# Reshaping a minibinder against a Clp R domain-containing protein

The target was a Clp R domain-containing protein from a Gemmatimonadaceae bacterium.

Target sequence: MSEIHLSERTRNILAMSREESASMQHEYIGTEHILLAFLREKEGVATTVLRNLNVDRDALRDGIMRIVEPSRVPYSIDKERPFTSRAQKVLELAISEAQELGQTSLGPEHLLIGLIAEEKGIAAQVLLNAGLNADAVRAQILEIWS

Starting minibinder: MSKTVEELAEELYEKLDEPGGKKAVFEILEKVDKELFKEALEKAAEKLEGSENVYRLRDILVKVLGEEEGMKRYERLKKKYEEIQAQ

This is the structural model for those sequences.
Amino acid sequence: MSEIHLSERTRNILAMSREESASMQHEYIGTEHILLAFLREKEGVATTVLRNLNVDRDALRDGIMRIVEPSRVPYSIDKERPFTSRAQKVLELAISEAQELGQTSLGPEHLLIGLIAEEKGIAAQVLLNAGLNADAVRAQILEIWS
Amino acid sequence: MSKTVEELAEELYEKLDEPGGKKAVFEILEKVDKELFKEALEKAAEKLEGSENVYRLRDILVKVLGEEEGMKRYERLKKKYEEIQAQ
């Protein structure tokens, strides 16, 4: 069976991405909000990957904030915030990665690969500029699992 | 040389497609005639119909058209985008 379920950590990251969007008065959840939420995780495989690759999480956050501006017009926290098409692509790529790795659960480590592999959005640009690439992340994941 | 409405509209459309595009568009607003900008912005917004880049227009439309008219115009554009997404 190749059915993929979101891990609890991944569900929490997606929920926190809504919080990141709301704090900026945005009406959508973009790749930048997912990455900001992802960077709030302090433990787990994905956090270990970043540490092993010497990627400074505060530098990633700063990179996002140089590009992303809060809205100057309020947007109620109670209103709907759909994922953008690029954010949806990130999730699709993360699912594909987990399936390719034989996983039954989609964790933050697969989400990280999806964020990089999307290539064009803000999250991908920040991660690529920090020197990350999907192959290096995947190699670290496999090493940690071994 | 002075820019036509069409040349400015194309510039605004292209900037809105780039990372950090909202900031770039506000910088242009500081440099050009407001009435020219309004016309160009309306043309650029029409080209964004169905694009997620429409979200970048909220602050700009409110700044240029005022809160009531800006939000009215913005909500129309957002609704069209969301309808396309929902199929």

All structures and binding outcomes here were in silico predictions from a model of the interface, not measurements.

## Round 1: K23R

We begin in the binder's second helix with K23R, which was predicted to be tolerated. Lys23 had rested against the target's Glu69, and arginine kept that contact while adding a salt bridge. The extra pairing brought no evident benefit, so the starting design remained the parent sequence, the best so far and the basis for the next change.

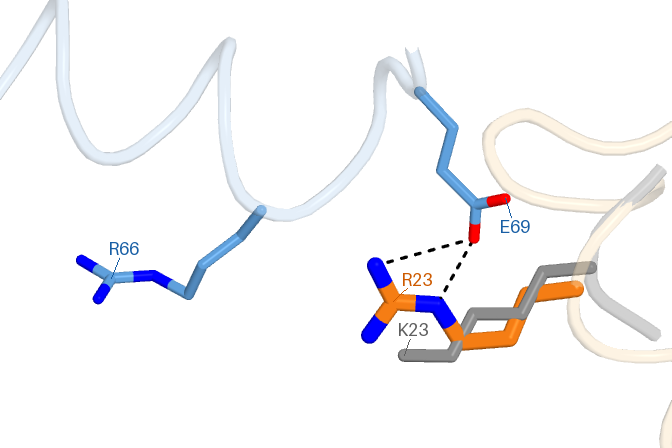
K23R beside target Arg66 and Glu69, with the old side chain in gray, the new one in orange and target residues in blue. The close-ups each come from a single predicted structure, whose polar contacts are dashed; some don't hold up in repeat predictions, and the text doesn't count them.

## Round 2: Y74R

Y74R, in the fifth helix, came out behind in the prediction and was dropped. Tyr74 had lain against the target's Glu27 and hydrogen bonded to it. Arginine might seem a natural partner for that acid, but the variant could not be placed reliably, leaving its contacts unknown.

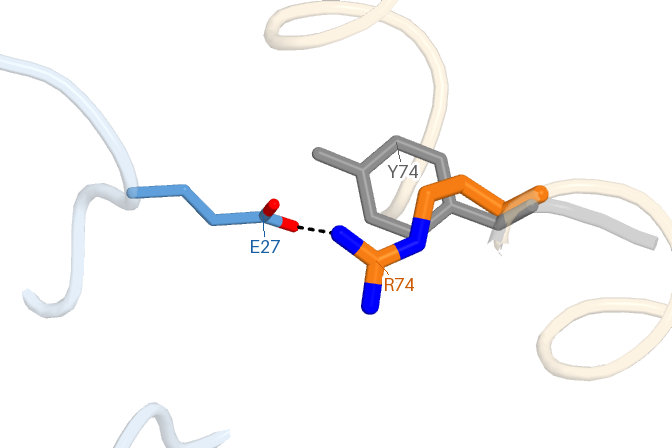
Y74R beside target Glu27.

## Round 3: K22A

Back in the second helix, K22A was predicted to be neutral. Lys22 had donated a hydrogen bond to the backbone of target Pro70, whereas alanine made no lasting contact. That bond appeared dispensable in this setting, and the parent sequence stayed as it was.

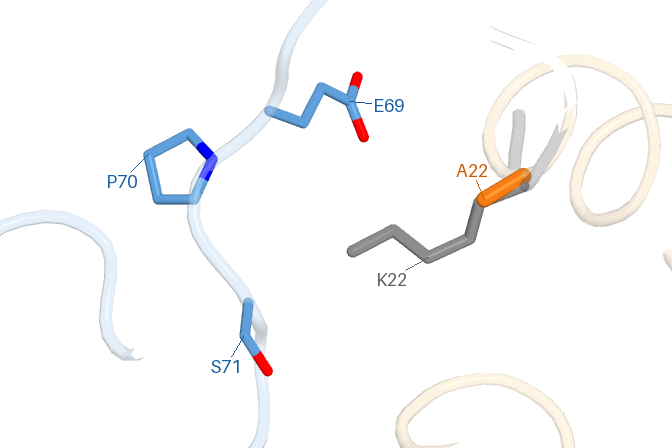
K22A with target Glu69, Pro70 and Ser71.

## Round 4: E52T

E52T, in the fourth helix, was predicted to be damaging. Glu52 had touched the target's Thr84 and Ser85, hydrogen bonded to that serine's backbone and side chain, and formed a salt bridge with the neighboring Arg86. The variant gave no trustworthy structure, but a short, neutral threonine plausibly lacked the reach and charge for this site. Glutamate stayed.

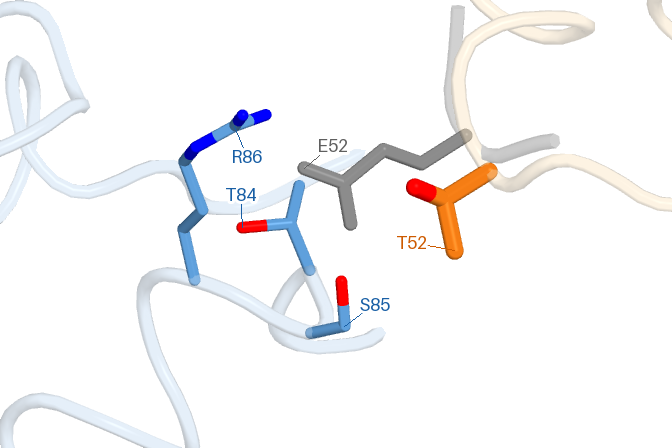
E52T laid onto the parent's pose, with target Thr84, Ser85 and Arg86.

## Round 5: R58K

R58K, also in the fourth helix, came out far ahead in the prediction and became the parent sequence. Lysine preserved most of what arginine had done on the target: the salt bridge to Glu27, packing against Glu27 and Val73, and hydrogen bonds to Ser71 and the Val73 backbone. It gave up a bond to the target's Gln25 backbone.

Among other shifts, binder Glu52 traded a hydrogen bond to target Ser85 for one to Thr84, which binder Tyr55 now touched too. Perhaps the slimmer cation let the helix settle better while still pairing with the acid.

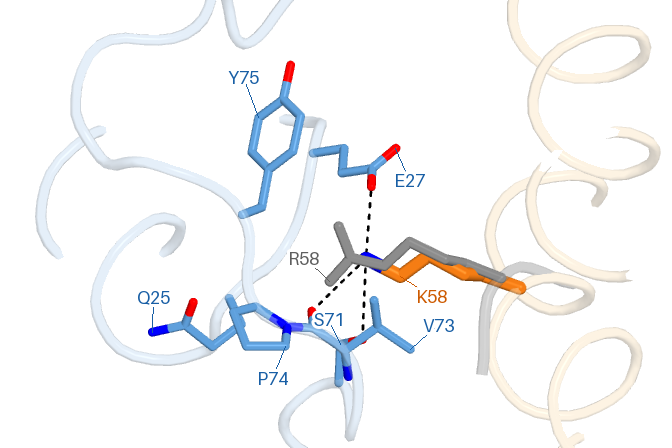
R58K among target Gln25, Glu27, Ser71 and Val73.

## Round 6: L65K

Further along that helix, L65K was predicted to be tolerated. Neither leucine nor lysine engaged the target consistently, which probably explained the indifference. Elsewhere, binder Lys23 regained contact with target Glu69, while binder Pro19 left target Ile122. The change was not kept.

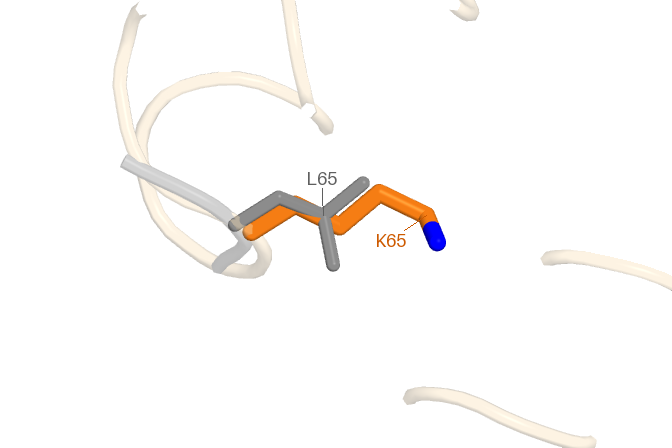
L65K, with no target residue near enough to be drawn.

## Round 7: Y55W

Y55W, in the fourth helix, fell behind in the prediction and was set aside. Tyrosine had nestled against the target's Glu27, Tyr28 and Thr84; tryptophan held the latter two but exchanged Glu27 for Pro82. Binder Lys78 also stopped packing against target Glu27, and binder Tyr81 lost its hydrogen bonds to target Ser85. The larger ring may have disturbed its neighbors' fit.

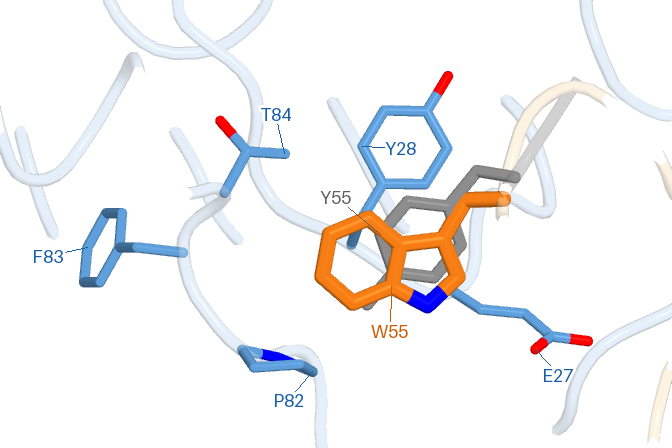
Y55W with target Glu27, Tyr28, Pro82 and Thr84.

## Round 8: R56K

One position along, R56K was predicted to be damaging, so arginine stayed. Arg56 had only grazed the target's Ile122, and lysine made no consistent contact. Meanwhile, binder Glu52 shifted toward target Ser85, losing hydrogen bonds to Thr84 and the Arg86 backbone. The cost may therefore have been indirect, even though the charge was conserved.

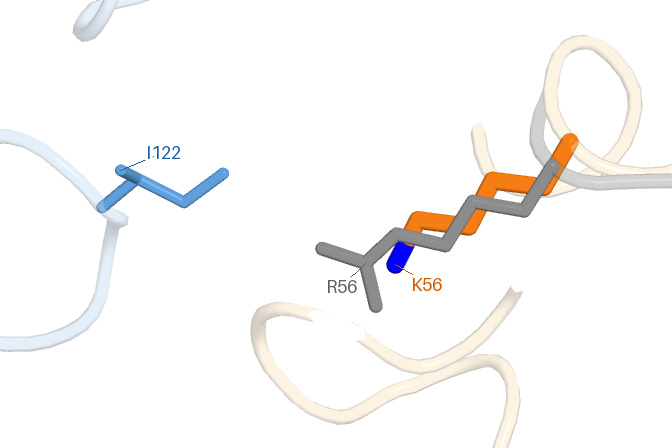
R56K near target Ile122.

## Round 9: K63E

K63E, a charge reversal in the fourth helix, was predicted to be advantageous. Lys63 had found no stable partner, but glutamate formed a salt bridge with Arg72 in a target loop. Offering an acid to that positive side chain was the likely source of the gain, and Glu63 joined Lys58 in the parent sequence.

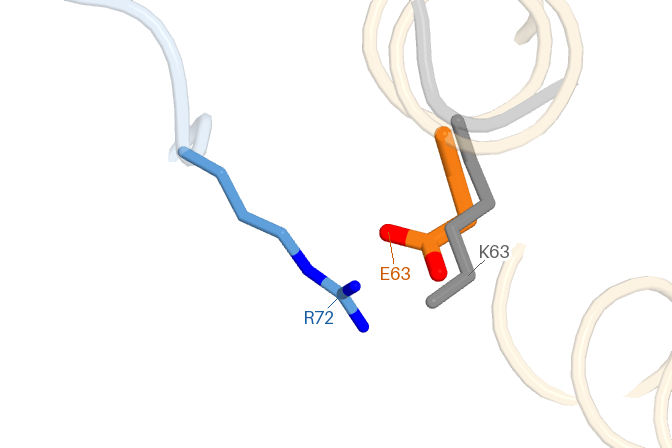
K63E beside target Arg72.

## Round 10: K23R

K23R returned on this new background and came out level in the prediction. Where Lys23 now only brushed target Glu69, arginine packed against it, formed a salt bridge and also hydrogen bonded to the target's Arg66 backbone. However, the bridge from binder Glu63 to target Arg72 disappeared, possibly cancelling those gains. Lysine was retained.

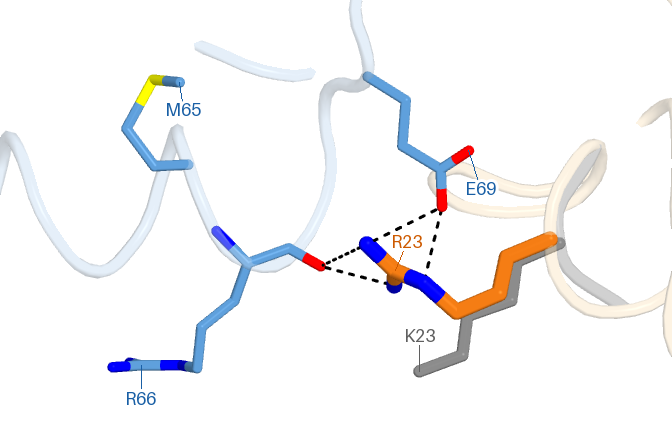
K23R with target Met65, Arg66 and Glu69.

## Round 11: K23E

At the same position, K23E was predicted to be damaging and was discarded. It replaced lysine's light touch on target Glu69 with a nearby negative charge, and binder Glu63 again lost its bridge to target Arg72. Repulsion between the two acids was a reasonable explanation.

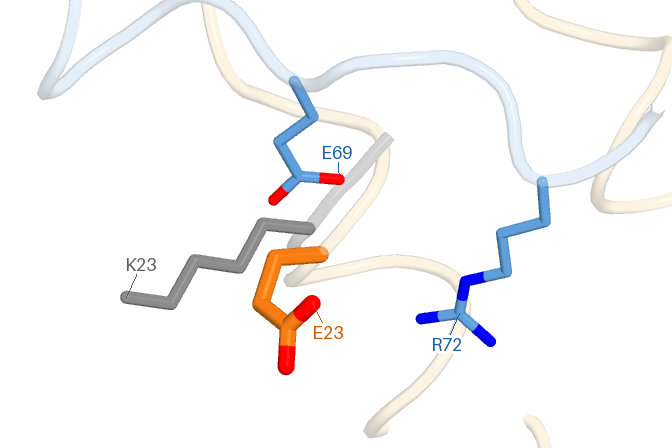
K23E with target Glu69 and Arg72.

## Round 12: E52D

E52D, in the fourth helix, came out far behind in the prediction. Aspartate still bonded to the backbone of target Ser85 and Arg86, but it lost glutamate's hydrogen bond to Thr84 and packing against Arg86, engaging Ser85 instead. Binder Lys78 and Gln85 also lost contacts with target Glu27 and Ser85, respectively.

Reaching the same backbone with a shorter side chain may have pulled the binder out of position. Together with E52T, this suggested that length mattered, and Glu52 remained.

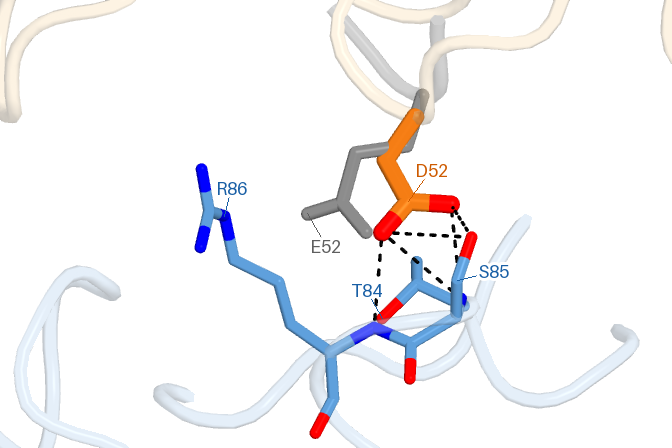
E52D beside target Thr84, Ser85 and Arg86.

## Round 13: D59Q

D59Q, in the same helix, was predicted to be severely damaging and was not adopted. Asp59 had sat against the target's Ser71 and Arg72, hydrogen bonding to the serine and to the arginine's backbone. No dependable placement emerged for the variant, so we can only infer that a compact carboxylate suited this loop better than a longer, neutral amide.

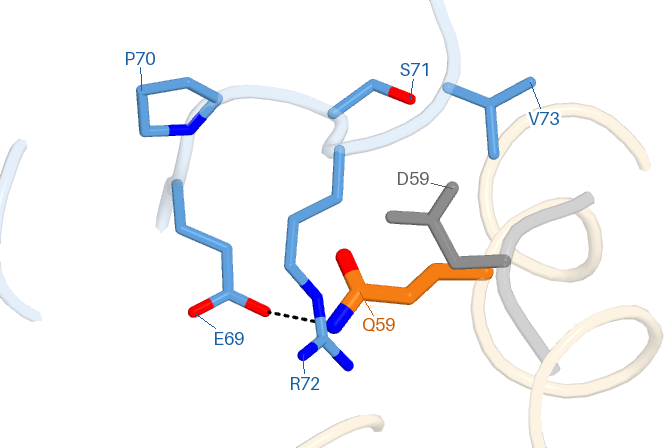
D59Q along the target loop from Glu69 to Val73.

## Round 14: E82L

In the fifth helix, E82L came out ahead in the prediction and entered the parent sequence. Glutamate had packed against the target's Pro82, which leucine merely skimmed. Nearby, binder Gln85 moved its hydrogen bond from target Ser85 to the Phe83 backbone. Removing a charge beside a nonpolar proline may have helped, though the contacts did not clearly explain the gain.

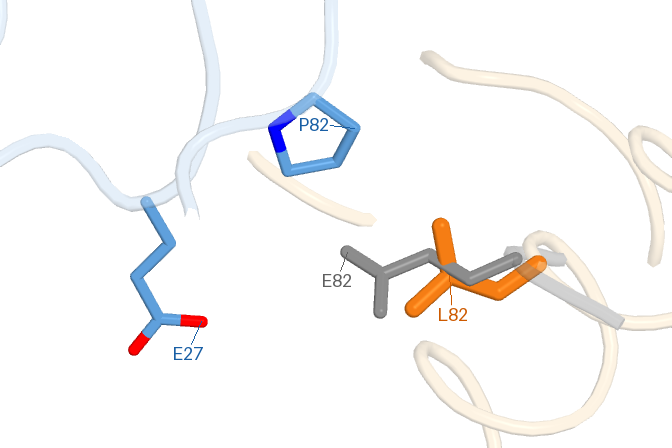
E82L with target Glu27 and Pro82.

## Round 15: K23W

K23W, in the second helix, was predicted to be strongly damaging. Lysine had leaned on target Glu69 in this parent, and tryptophan hardly met it. Binder Pro19 also lost target Ile122, and binder Lys22 and Gln85 lost their bonds to the target backbone. A bulky, neutral ring seemed a poor substitute for a flexible cation, and lysine stayed.

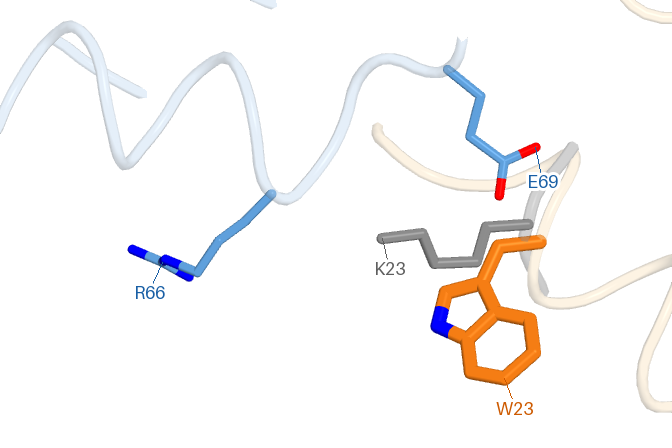
K23W near target Arg66 and Glu69.

## Round 16: P19F

P19F, in a binder loop, came out behind in the prediction and was dropped. Proline had touched only the target's Ile122, while phenylalanine also reached Ile67, Gly121 and Gln125. Yet binder Lys22 lost its bond to the target's Pro70 backbone. The added bulk, or the loss of proline's rigidity, may have outweighed the wider contact.

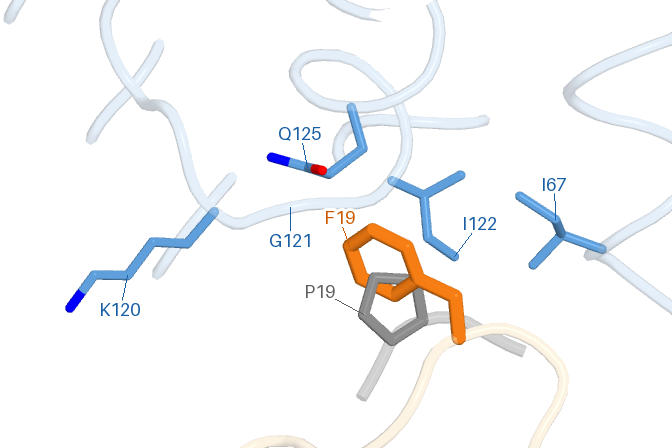
P19F among target Ile67, Gly121, Ile122 and Gln125.

## Round 17: K58R

K58R restored the original fourth-helix residue and landed far behind in the prediction. Arginine kept the salt bridge to target Glu27 and added hydrogen bonds to Ser71 and the backbones of Gln25 and Val73, while binder Lys22 lost its bond to target Pro70. Lysine had now been favored on two backgrounds despite making fewer bonds, perhaps because arginine's broad head fitted less comfortably. Lys58 was kept.

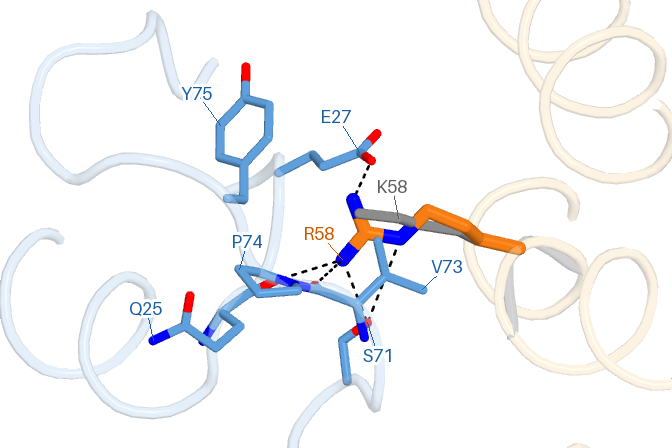
K58R among target Gln25, Glu27, Ser71 and Val73.

## Round 18: F26V

F26V, in the second helix, was predicted to be damaging and was not carried forward. Phenylalanine had lain against target Arg72, a contact the smaller valine could not sustain. Binder Glu63 lost its bridge to that arginine too, and binder Lys22 let go of target Glu69 and Pro70. The aromatic ring may have held the arginine in place for pairing.

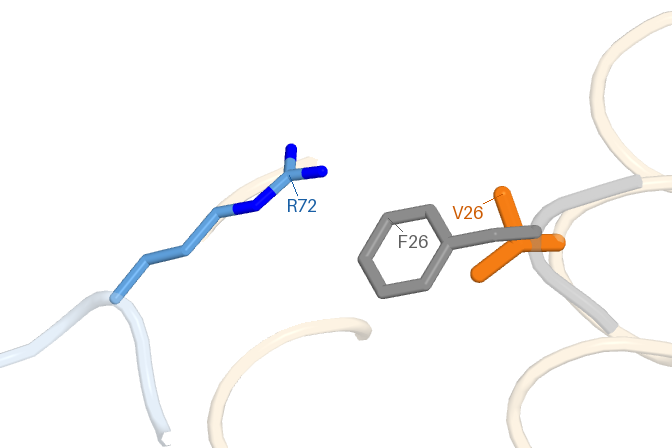
F26V beside target Arg72.

## Round 19: Y74H

Y74H, in the fifth helix, was predicted to be tolerated. Histidine reproduced tyrosine's packing and hydrogen bond with target Glu27, and binder Lys78 gained a bond to target Tyr75. Set beside Y74R, this suggested that a hydrogen-bonding ring suited the position better than a long cation. The parent sequence was unchanged.

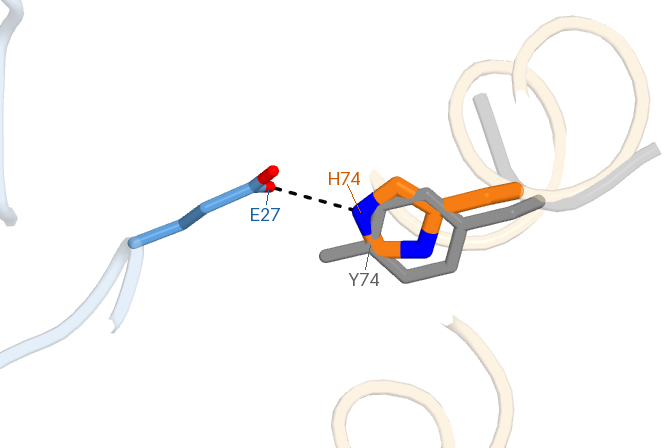
Y74H beside target Glu27.

## R58K, K63E and E82L together

The best design carried R58K, K63E and E82L. It came out far ahead of the start in the prediction, with a confidently modelled interface.

Final sequence: MSKTVEELAEELYEKLDEPGGKKAVFEILEKVDKELFKEALEKAAEKLEGSENVYRLKDILVEVLGEEEGMKRYERLKKKYLEIQAQ

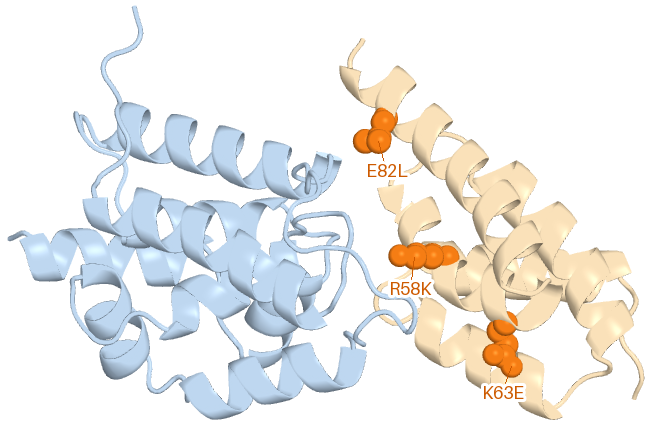
The whole final complex, with the target in pale blue, the binder in pale orange and the side chains changed by R58K, K63E and E82L as orange spheres.

So what did this target want? The predictions favored an interface built around the binder's fourth helix, with closely matched side-chain sizes. They preferred glutamate at 52 for the target's Thr84 to Arg86 stretch, tyrosine at 55 against target Tyr28, lysine at 58 for target Glu27, and aspartate at 59 for target Ser71 and Arg72. Binder Arg56 was preferred over lysine despite little direct contact.

Around that core, they favored phenylalanine at binder position 26 and an acid at 63, both meeting target Arg72. They also favored a flexible cation at 23 near target Glu69, a hydrogen-bonding ring at 74 beside target Glu27, and leucine over glutamate at binder position 82.

The predictions argued against shortening the binder's side chains at 26 or 52, putting glutamine at 59 or an acid at 23, using arginine at 58 or 74, and adding aromatic bulk at 19, 23 or 55. Neither a conserved charge nor additional contacts guaranteed better predicted binding; the side chain's length and shape appeared to matter as well.